Antibody design against Ync from Pseudomonadota

Target sequence: MAFADVYKKQVALLLRVLPFVTDEECFALKGGTAINLFVRDMPRLSVDIDLTYVPVAPRAESLADIDAAMKRIVGKIEEKIPGAQVHETQKEGAIVKLVVRSQNVQIKIEVTPVLRGCVGVLAAC

Starting Fv (heavy chain H: and light chain L:, each numbered sequentially; unprefixed residues are the target's): VH: EVQLVESGGGLVQPGGSLRLSCAASGFTVKVYIDHWVRQAPGKGLEWVASITPILNFTSYADSVKGRFTISADTSKNTAYLQMNSLRAEDTAVYYCARTNLSGKSPNPKPSFGTFDYWGQGTLVTVSS VL: DIQMTQSPSSLSASVGDRVTITCRASQSIYSDLAWYQQKPGKAPKLLIYSASTLQSGVPSRFSGSRSGTDFTLTISSLQPEDFATYYCQQDYDLDWTFGQGTKVEIK

The predicted pose of the binder on its target:
């Protein structure tokens, strides 16, 4: 598979997943779009979607909201993206990271819990 | 409500250049794809180029690679198609179209890539 | 590139007829297929997305189906306003390929 074809598959996976992420109003994209691609002589492409939890709430409540939102995202990915595999990473009982794999490419979704990273509801931070 | 309006079409000689604009208004989504689709007289639809501004990612049909450049100015809600080295076979009506990817609209989309919104088209004629 | 082969290129039918248009993808695209209607002098209009889901405001006489890589648009009872050209489009990859179109003429 040519490098350009792998990159196109990476972007396609990202575009399929992004709407599920942006549907979650409790998340905002950190400081502009933090999408990182890794290209090396042994190519492994990964796109990082970095999120901030927007609501101001106690830590336990915030972690519960994050976990619920991430579970909804996982459910939509597994329902609507055939063959996608999702790996979850937890912190203090809440899902804070997802790695989504499909067709030999992957994306990563990460949430920074319990911080003020953004002003406004829909702003990309 | 929502609207896409093309401009910049006209008559140009072979080898010439032209820039099309697609002005968007009324859209509130953050994640979207802007497209150019052309239709030669009496012919079918041909996808030309797309841009995803949040990713700064572009795609081109093979027929226009190296000659056309799609770009966006998000501060003006406008996409552009720079067409260089124009040929007679580039003669067509050029439509802009948009795919909205964010799901908070009253019309949520189940997949990426459907062209829900279209402009009226602008005619490009490449002729001596 | 994913190629979309649409057939027939044109057809004539009477009001009330059942009309079937087919589109074949050159590879699996799952259900990532849309159907558009275009009337003369107008921009295309989205009819169906995800192979079988009607866009809001589209009459229920339109339906779409999938069998493997074969996709079908059906008009169950053709109306005079259905005179148009119909296009399929794959939205599986980032090369958004259209079929060649099917012109529907009403007798």
């Amino acid at each position: 598979m040519a490098f350009a074809d792998v990159y196109k598959k990476q972007v396609a996976l990202l575009l399929r997943v992004l709407p599920f992420v942006t549907d979650e109003e409790c998340f905002a994209l950190k400081g502009g779009t933090a999408i990182n691609l890794f290209v090396r002589d042994m190519p492994r492409l990964s796109v990082d979607i970095d999120l901030t939890y927007v609501p101001v709430a106690p830590r336990a409540e915030s972690l519960a909201d994050i976990d619920a939102a991430m579970k909804r995202i996982v459910g939509k990915i597994e329902e609507k993206i055939p063959g996608a595999q999702v790996h979850e990473t937890q912190k203090e009982g809440a899902i804070v990271k997802l790695v989504v794999r499909s067709q030999n490419v992957q994306i990563k979704i990460e949430v920074t819990p319990v911080l003020r990273g953004c002003v406004g509801v829909l702003a990309a931070c | 409500e929502v609207q896409l309006v093309e401009s910049g079409g006209g008559l140009v000689q072979p080898g010439g250049s032209l820039r099309l604009s697609c002005a968007a208004s009324g859209f509130t989504v953050k994640v979207y794809i802007d497209h150019w689709v052309r239709q030669a007289p009496g012919k079918g639809l041909e996808w030309v180029a797309s841009i995803t501004p949040i990713l700064n990612f572009t795609s081109y049909a093979d027929s226009v690679k190296g000659r056309f450049t799609i770009s966006a100015d998000t501060s003006k809600n406008t996409a552009y198609l720079q067409m260089n080295s124009l040929r007679a076979e580039d003669t067509a009506v050029y439509y802009c179209a948009r795919t909205n990817l964010s799901g908070k609209s009253p019309n949520p989309k189940p997949s990426f890539g459907t062209f829900d919104y279209w402009g009226q088209g602008t005619l490009v004629t490449v002729s001596s | 590139d994913i190629q979309m082969t649409q057939s027939p290129s044109s057809l004539s039918a009477s009001v009330g007829d059942r009309v079937t248009i087919t589109c074949r993808a050159s590879q699996s695209i799952y259900s990532d297929l849309a159907w558009y209607q275009q009337k003369p002098g107008k921009a295309p209009k989205l009819l169906i997305y995800s192979a079988s889901t009607l866009q809001s405001g589209v009459p229920s006489r339109f339906s779409g189906s999938r069998s493997g890589t074969d996709f079908t648009l059906t008009i169950s009872s053709l109306q005079p306003e259905d005179f148009a050209t119909y296009y399929c489009q794959q939205d599986y990859d980032l090369d958004w390929t259209f079929g060649q179109g099917t012109k529907v003429e009403i007798k």

All structures and binding effects here are computed, and only experiments could confirm them.

1. What does H:p.Leu101Arg + L:p.Asp32Glu do to the starting design? It ranks about the same, so the start remains the parent sequence. In CDR-H3, H:Arg101 keeps the leucine's packing on Pro19 and adds a hydrogen bond to the Leu15 backbone. In CDR-L1, the longer L:Glu32 loses the aspartate's salt bridge with Arg16. Gain and loss may cancel.

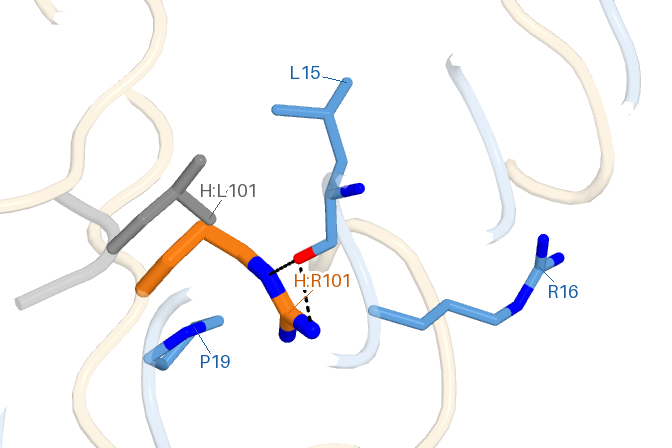
H:p.Leu101Arg near Leu15, Arg16 and Pro19, with the old side chain gray, the new one orange and target residues blue. Dashes in these pictures mark polar contacts in a single prediction; some don't hold up in repeat predictions, and the text doesn't count them.

2. How does H:p.Phe57Tyr + H:p.Ser102Phe + L:p.Tyr92Phe fare? It ties in silico and is dropped. H:Tyr57 in CDR-H2 keeps Val11 but loses Tyr7, while H:Phe102 only grazes the target, as the serine did. In CDR-L3, L:Phe92 rests against Gln103 but lacks the tyrosine's hydrogen bonds to Gln103 and Arg16.

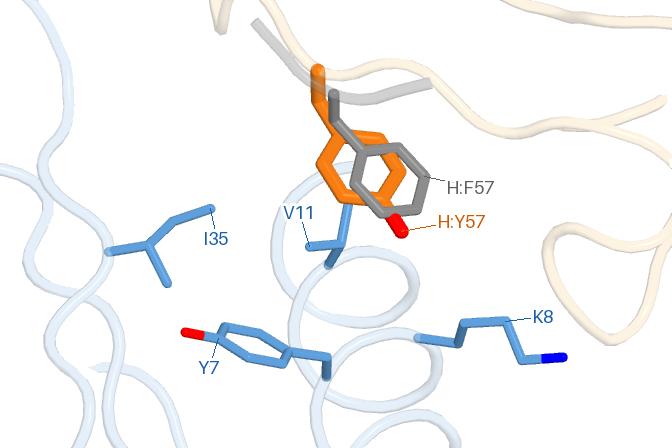
H:p.Phe57Tyr beside Tyr7, Lys8, Val11 and Ile35.

3. What about H:p.Phe57Tyr + H:p.Lys109Tyr? This pair is a better predicted binder and becomes the parent sequence. H:Tyr57 covers Tyr7 and Val11 just as phenylalanine did. In CDR-H3, H:Tyr109 brushes Lys80, where the lysine had no stable contact, and L:Tyr92 loses its backbone bond to Arg16. These contacts do not explain the gain, though removing a positive charge near Lys80 might help.

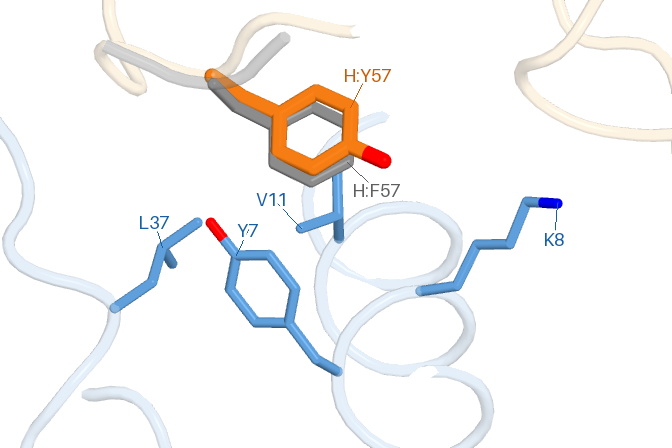
H:p.Phe57Tyr with Tyr7, Lys8, Val11 and Leu37.

4. What follows from H:p.Phe112Trp + L:p.Leu94Glu? The variant ranks far worse, with no reliably modelled complex, and is discarded. In the parent sequence, H:Phe112 in CDR-H3 lies against Ala12, Leu15 and Arg16, and L:Leu94 in CDR-L3 against Lys8 and Val11. A larger ring may crowd this helix, or a carboxylate may suit Val11 poorly.

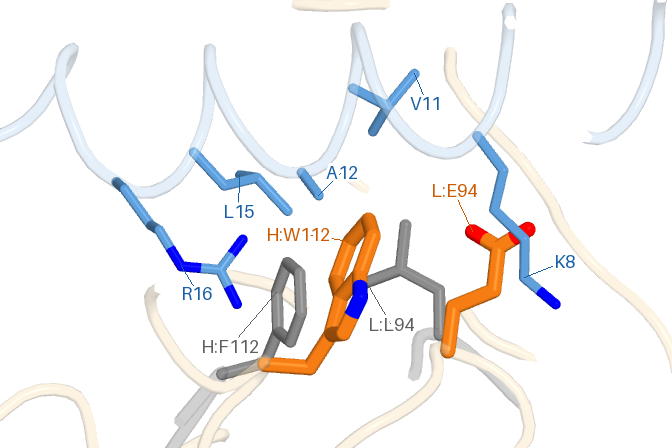
H:p.Phe112Trp + L:p.Leu94Glu overlaid on the parent pose, near Lys8, Val11, Ala12, Leu15 and Arg16.

5. How does H:p.Leu55Lys + H:p.Tyr57Trp + H:p.Ser102Gly compare? It is computed to be strongly unfavorable, again without a dependable pose, and is not kept. H:Leu55 in CDR-H2 had nestled among Leu14, Leu15 and Ile35, where burying a lysine would probably be costly. Tryptophan also adds bulk by Tyr7 and Val11, while H:Ser102 had little contact to lose. The three effects cannot be separated.

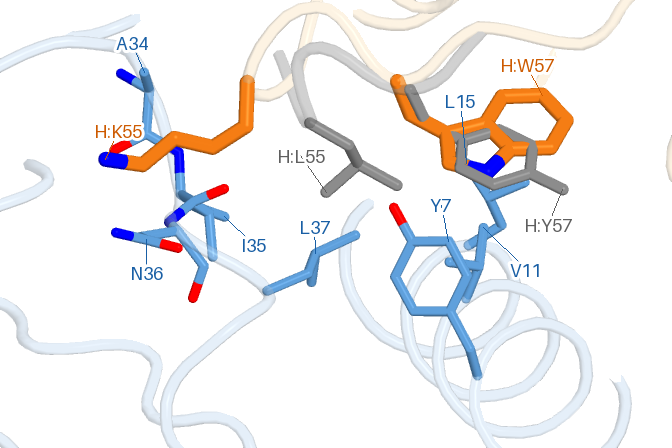
H:p.Leu55Lys + H:p.Tyr57Trp overlaid on the parent pose, near Tyr7, Val11, Leu15 and Ile35.

6. What is the effect of H:p.Val31Asn + H:p.Phe112Gln? The pair underperforms in silico, and the parent sequence stays. H:Val31 in CDR-H1 packed on Leu18, Pro19 and Thr22, whereas the polar asparagine only skims Thr22. H:Gln112 retains all three of the phenylalanine's partners. Despite gains elsewhere, H:Ile54 leaves Leu18 and H:Gly103 loses its backbone bond to Asp23. Reduced nonpolar cover around Leu18 is a plausible cause.

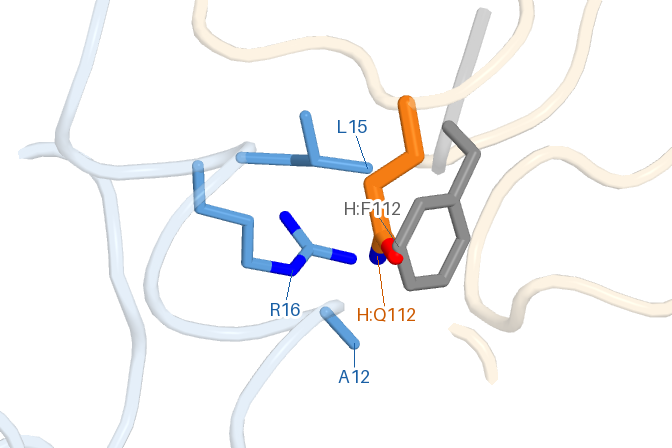
H:p.Phe112Gln against Ala12, Leu15 and Arg16.

7. Where does H:p.Tyr57Phe + H:p.Tyr109Asn rank? It is inferior by the score and is set aside. Either ring at H:57 packs on Tyr7 and Val11, and H:Asn109 lightly touches Lys80 and Pro82, much as tyrosine touched Lys80. The contacts offer no clear reason, but this step undoes both replacements of step 3 and suggests that merely removing the lysine's charge is not enough.

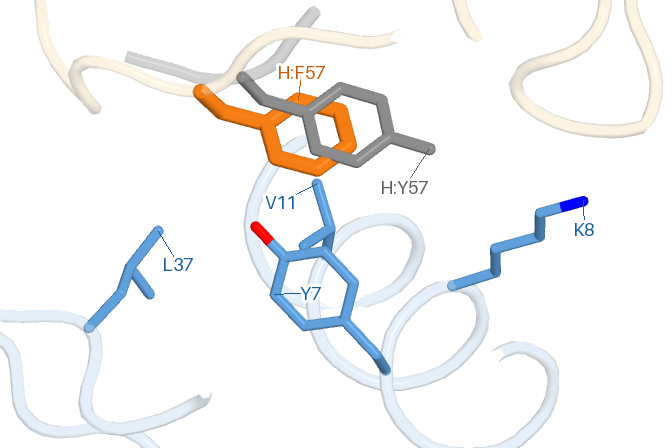
H:p.Tyr57Phe beside Tyr7, Lys8, Val11 and Leu37.

8. What happens with H:p.Asn56Gly + H:p.Tyr57Phe + H:p.Leu101Phe? The ranking is essentially unchanged, as is the parent sequence. The binder shifts, taking H:Phe57 from Tyr7 and Val11 to Leu37 and Phe38, and bringing H:Gly56 just within reach of Phe38. H:Phe101 keeps Leu15 but trades Pro19 for Arg16, while H:Leu55 exchanges Leu15 and Ile35 for Leu18. Packing seems to be redistributed with little net benefit.

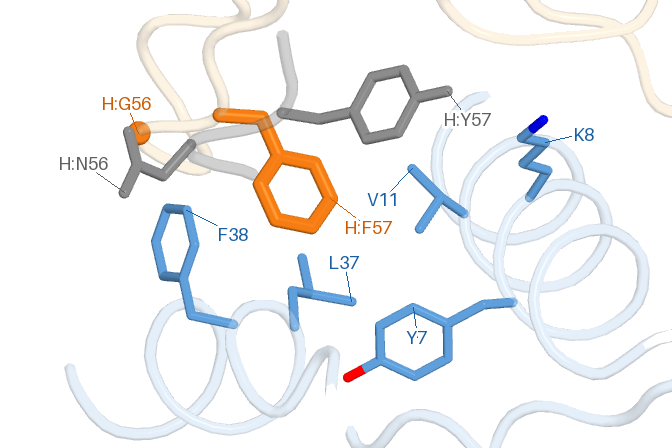
H:p.Asn56Gly + H:p.Tyr57Phe with Tyr7, Val11, Leu37 and Phe38.

9. How does CDR-H2 respond to H:p.Ile54Asn + H:p.Leu55Ile? The result is a poorer predicted binder and goes no further. H:Asn54 keeps Leu18 but loses the isoleucine's packing on Leu29 and its backbone-to-backbone hydrogen bond with Ile35. H:Ile55 keeps Leu14 and reaches Thr33, but gives up Leu15 and Ile35. Branching closer to the backbone may fit this patch less well, so shape probably matters alongside hydrophobicity.

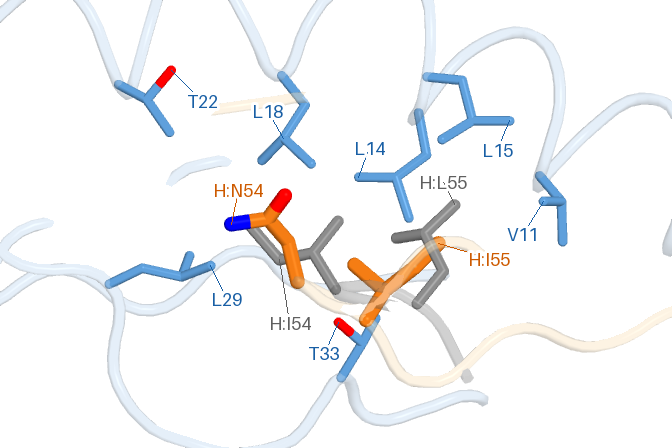
H:p.Ile54Asn + H:p.Leu55Ile among Leu14, Leu15, Leu18, Leu29 and Thr33.

10. What comes of H:p.Leu55Ala + H:p.Ser102Gly? It ranks worse and is rejected. The alanine's methyl group reaches Ile35 but no longer Leu14 or Leu15. H:Gly102 loses only the serine's faint contact with Pro19 and Asp23, so the underfilled hydrophobic patch is the likelier cause.

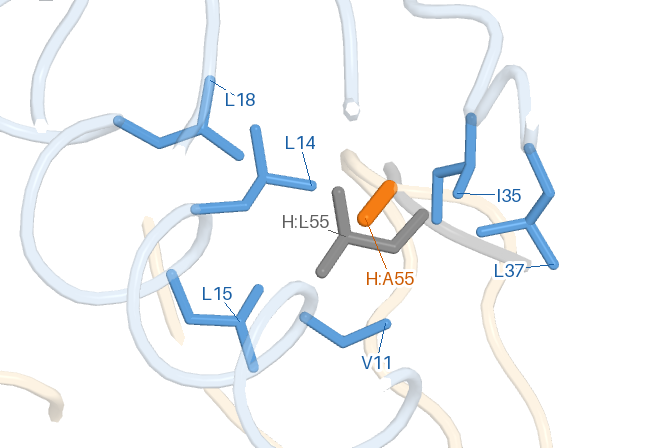
H:p.Leu55Ala facing Leu14, Leu15, Leu18 and Ile35.

11. How does H:p.Ser102Thr + H:p.Phe112Pro + L:p.Asp91Asn perform? It outperforms the parent sequence in silico and takes its place. H:Thr102 turns a glancing contact into a hydrogen bond with Asp23, which H:Tyr109 now also packs on and bonds to. H:Pro112 lets go of Ala12 but holds Leu15 and Arg16, and H:Ile33 gains Leu15. In CDR-L3, L:Asn91 makes a backbone hydrogen bond to Arg16, where the aspartate had no steady partner. The added polar contacts may explain the gain, but no single replacement can be credited.

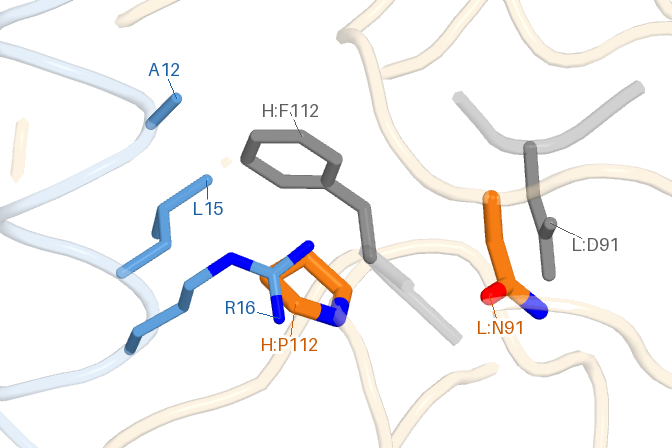
H:p.Phe112Pro + L:p.Asp91Asn around Ala12, Leu15 and Arg16.

12. What does H:p.Thr52Ile + H:p.Lys104Asp bring? It is computed to be unfavorable and is not carried forward. In CDR-H2, H:Ile52 meets Leu15 just as threonine did. In CDR-H3, H:Lys104 lay against Asp23 and formed a salt bridge with Glu25. Aspartate loses that bridge and puts a like charge near Asp23, making repulsion a likely explanation.

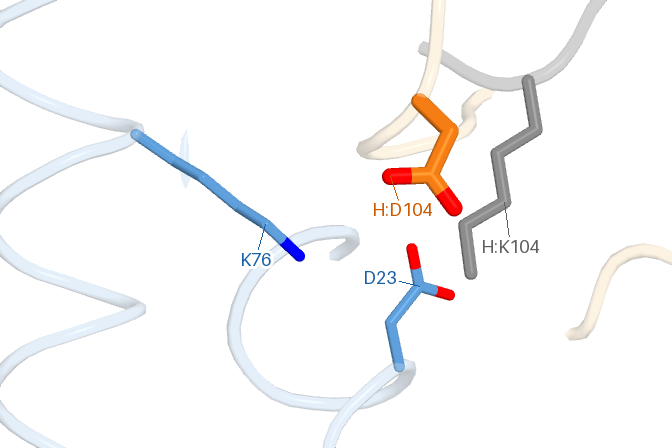
H:p.Lys104Asp near Asp23 and Lys76, with the old binder overlaid on the new pose.

13. What is the outcome of H:p.Tyr57Leu + L:p.Asp95Gly? It is superior by the score and becomes the parent sequence. The pose shifts, and H:Leu57 packs on Leu15 and Leu37 in place of Tyr7 and Val11. L:Gly95 gives up the CDR-L3 salt bridge with Lys8, but framework residue L:Asp1 takes it over, and H:Ser111 gains a hydrogen bond to Arg16. H:Leu55 moves from Leu15 to Leu18, while H:Ile54 loses Leu18 and its bond with Ile35. The benefit may lie in the new seating as a whole.

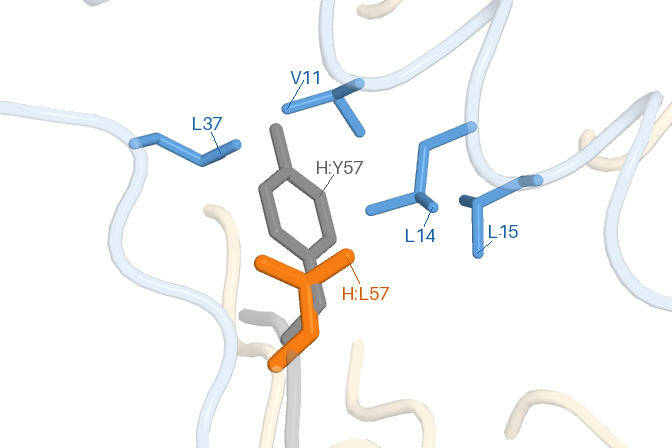
H:p.Tyr57Leu near Val11, Leu14, Leu15 and Leu37, with the old binder overlaid on the new pose.

14. How does H:p.Val31Tyr + L:p.Tyr30Met turn out? It is a poorer predicted binder, so the parent sequence stands. H:Val31 packed on Leu18 and Thr22, and L:Tyr30 in CDR-L1 on Pro82, but neither new residue holds a contact. The H:Leu57 contact with Leu15 and the H:Ser111 bond to Arg16 also disappear. Tyrosine may be too large for the valine's site, and flexible methionine may cover proline less well than a ring.

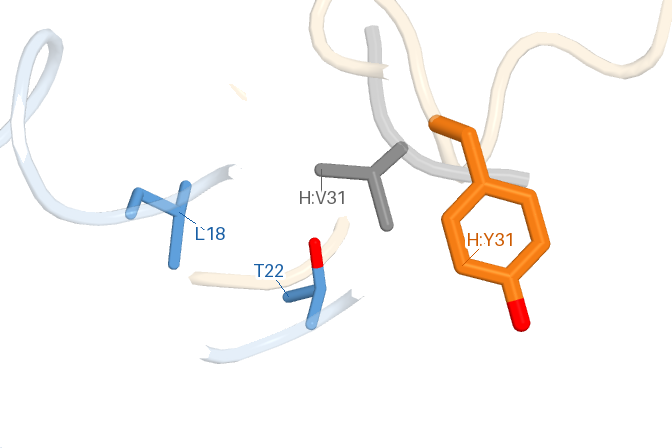
H:p.Val31Tyr beside Leu18 and Thr22.

15. What results from H:p.Thr52Leu + H:p.Tyr109Ser? It ranks far worse and is discarded. In the parent sequence, H:Tyr109 packs on Pro19, Phe20, Asp23 and Lys76 and hydrogen bonds to the last two. Serine keeps none of this. H:Leu52 adds Leu18 to its Leu15 contact, but H:Val31 loses Leu18, H:Leu57 loses Leu15 and H:Ser111 loses Arg16. Removing the tyrosine probably matters most, though crowding by leucine may contribute.

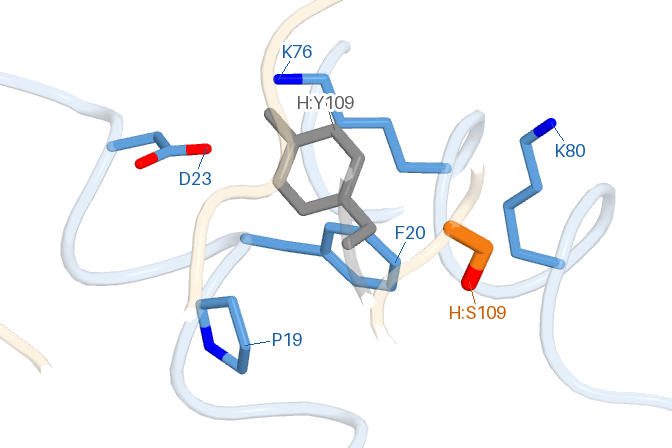
H:p.Tyr109Ser near Pro19, Phe20, Asp23, Lys76 and Lys80.

The best design is that of step 13, which carries H:p.Phe57Leu + H:p.Ser102Thr + H:p.Lys109Tyr + H:p.Phe112Pro + L:p.Asp91Asn + L:p.Asp95Gly. It ranks far better than the start, and its interface is predicted with confidence.

Final sequence: VH: EVQLVESGGGLVQPGGSLRLSCAASGFTVKVYIDHWVRQAPGKGLEWVASITPILNLTSYADSVKGRFTISADTSKNTAYLQMNSLRAEDTAVYYCARTNLTGKSPNPYPSPGTFDYWGQGTLVTVSS VL: DIQMTQSPSSLSASVGDRVTITCRASQSIYSDLAWYQQKPGKAPKLLIYSASTLQSGVPSRFSGSRSGTDFTLTISSLQPEDFATYYCQQNYDLGWTFGQGTKVEIK

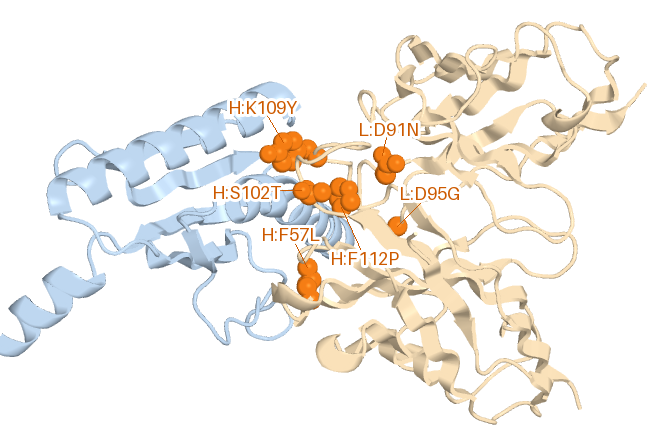
The final complex, with the target pale blue, the binder pale orange and side chains that differ from the start as orange spheres.

For this target, the predictions favor medium-sized aliphatic side chains over Leu14, Leu15, Leu18, Leu29, Ile35 and Leu37, supplied by H:Val31, H:Ile33, H:Ile54, H:Leu55 and H:Leu57. They also favor nonpolar cover from H:Leu101 on Pro19, L:Leu94 on Val11 and compact H:Pro112 on Leu15 and Arg16. Tyrosine suits H:109, where it can both pack and hydrogen bond between Pro19, Phe20, Asp23 and Lys76, and L:Tyr30 covers Pro82.

The target's charged residues are best met with complementary partners. Arg16 pairs with L:Asp32, H:Ser111 and the backbones of L:Asn91 and L:Tyr92, Asp23 with the H:Gly103 backbone, and Lys8 and Lys9 with L:Asp1 and L:Asp93.

The predictions argue against charge at H:55 or L:94, an acid at H:104, polar residues at H:31 or H:54, shrinking H:55 or H:109, and bulkier residues at H:31, H:52, H:57 or H:112. Every step combines replacements, so each preference for a single position remains an inference.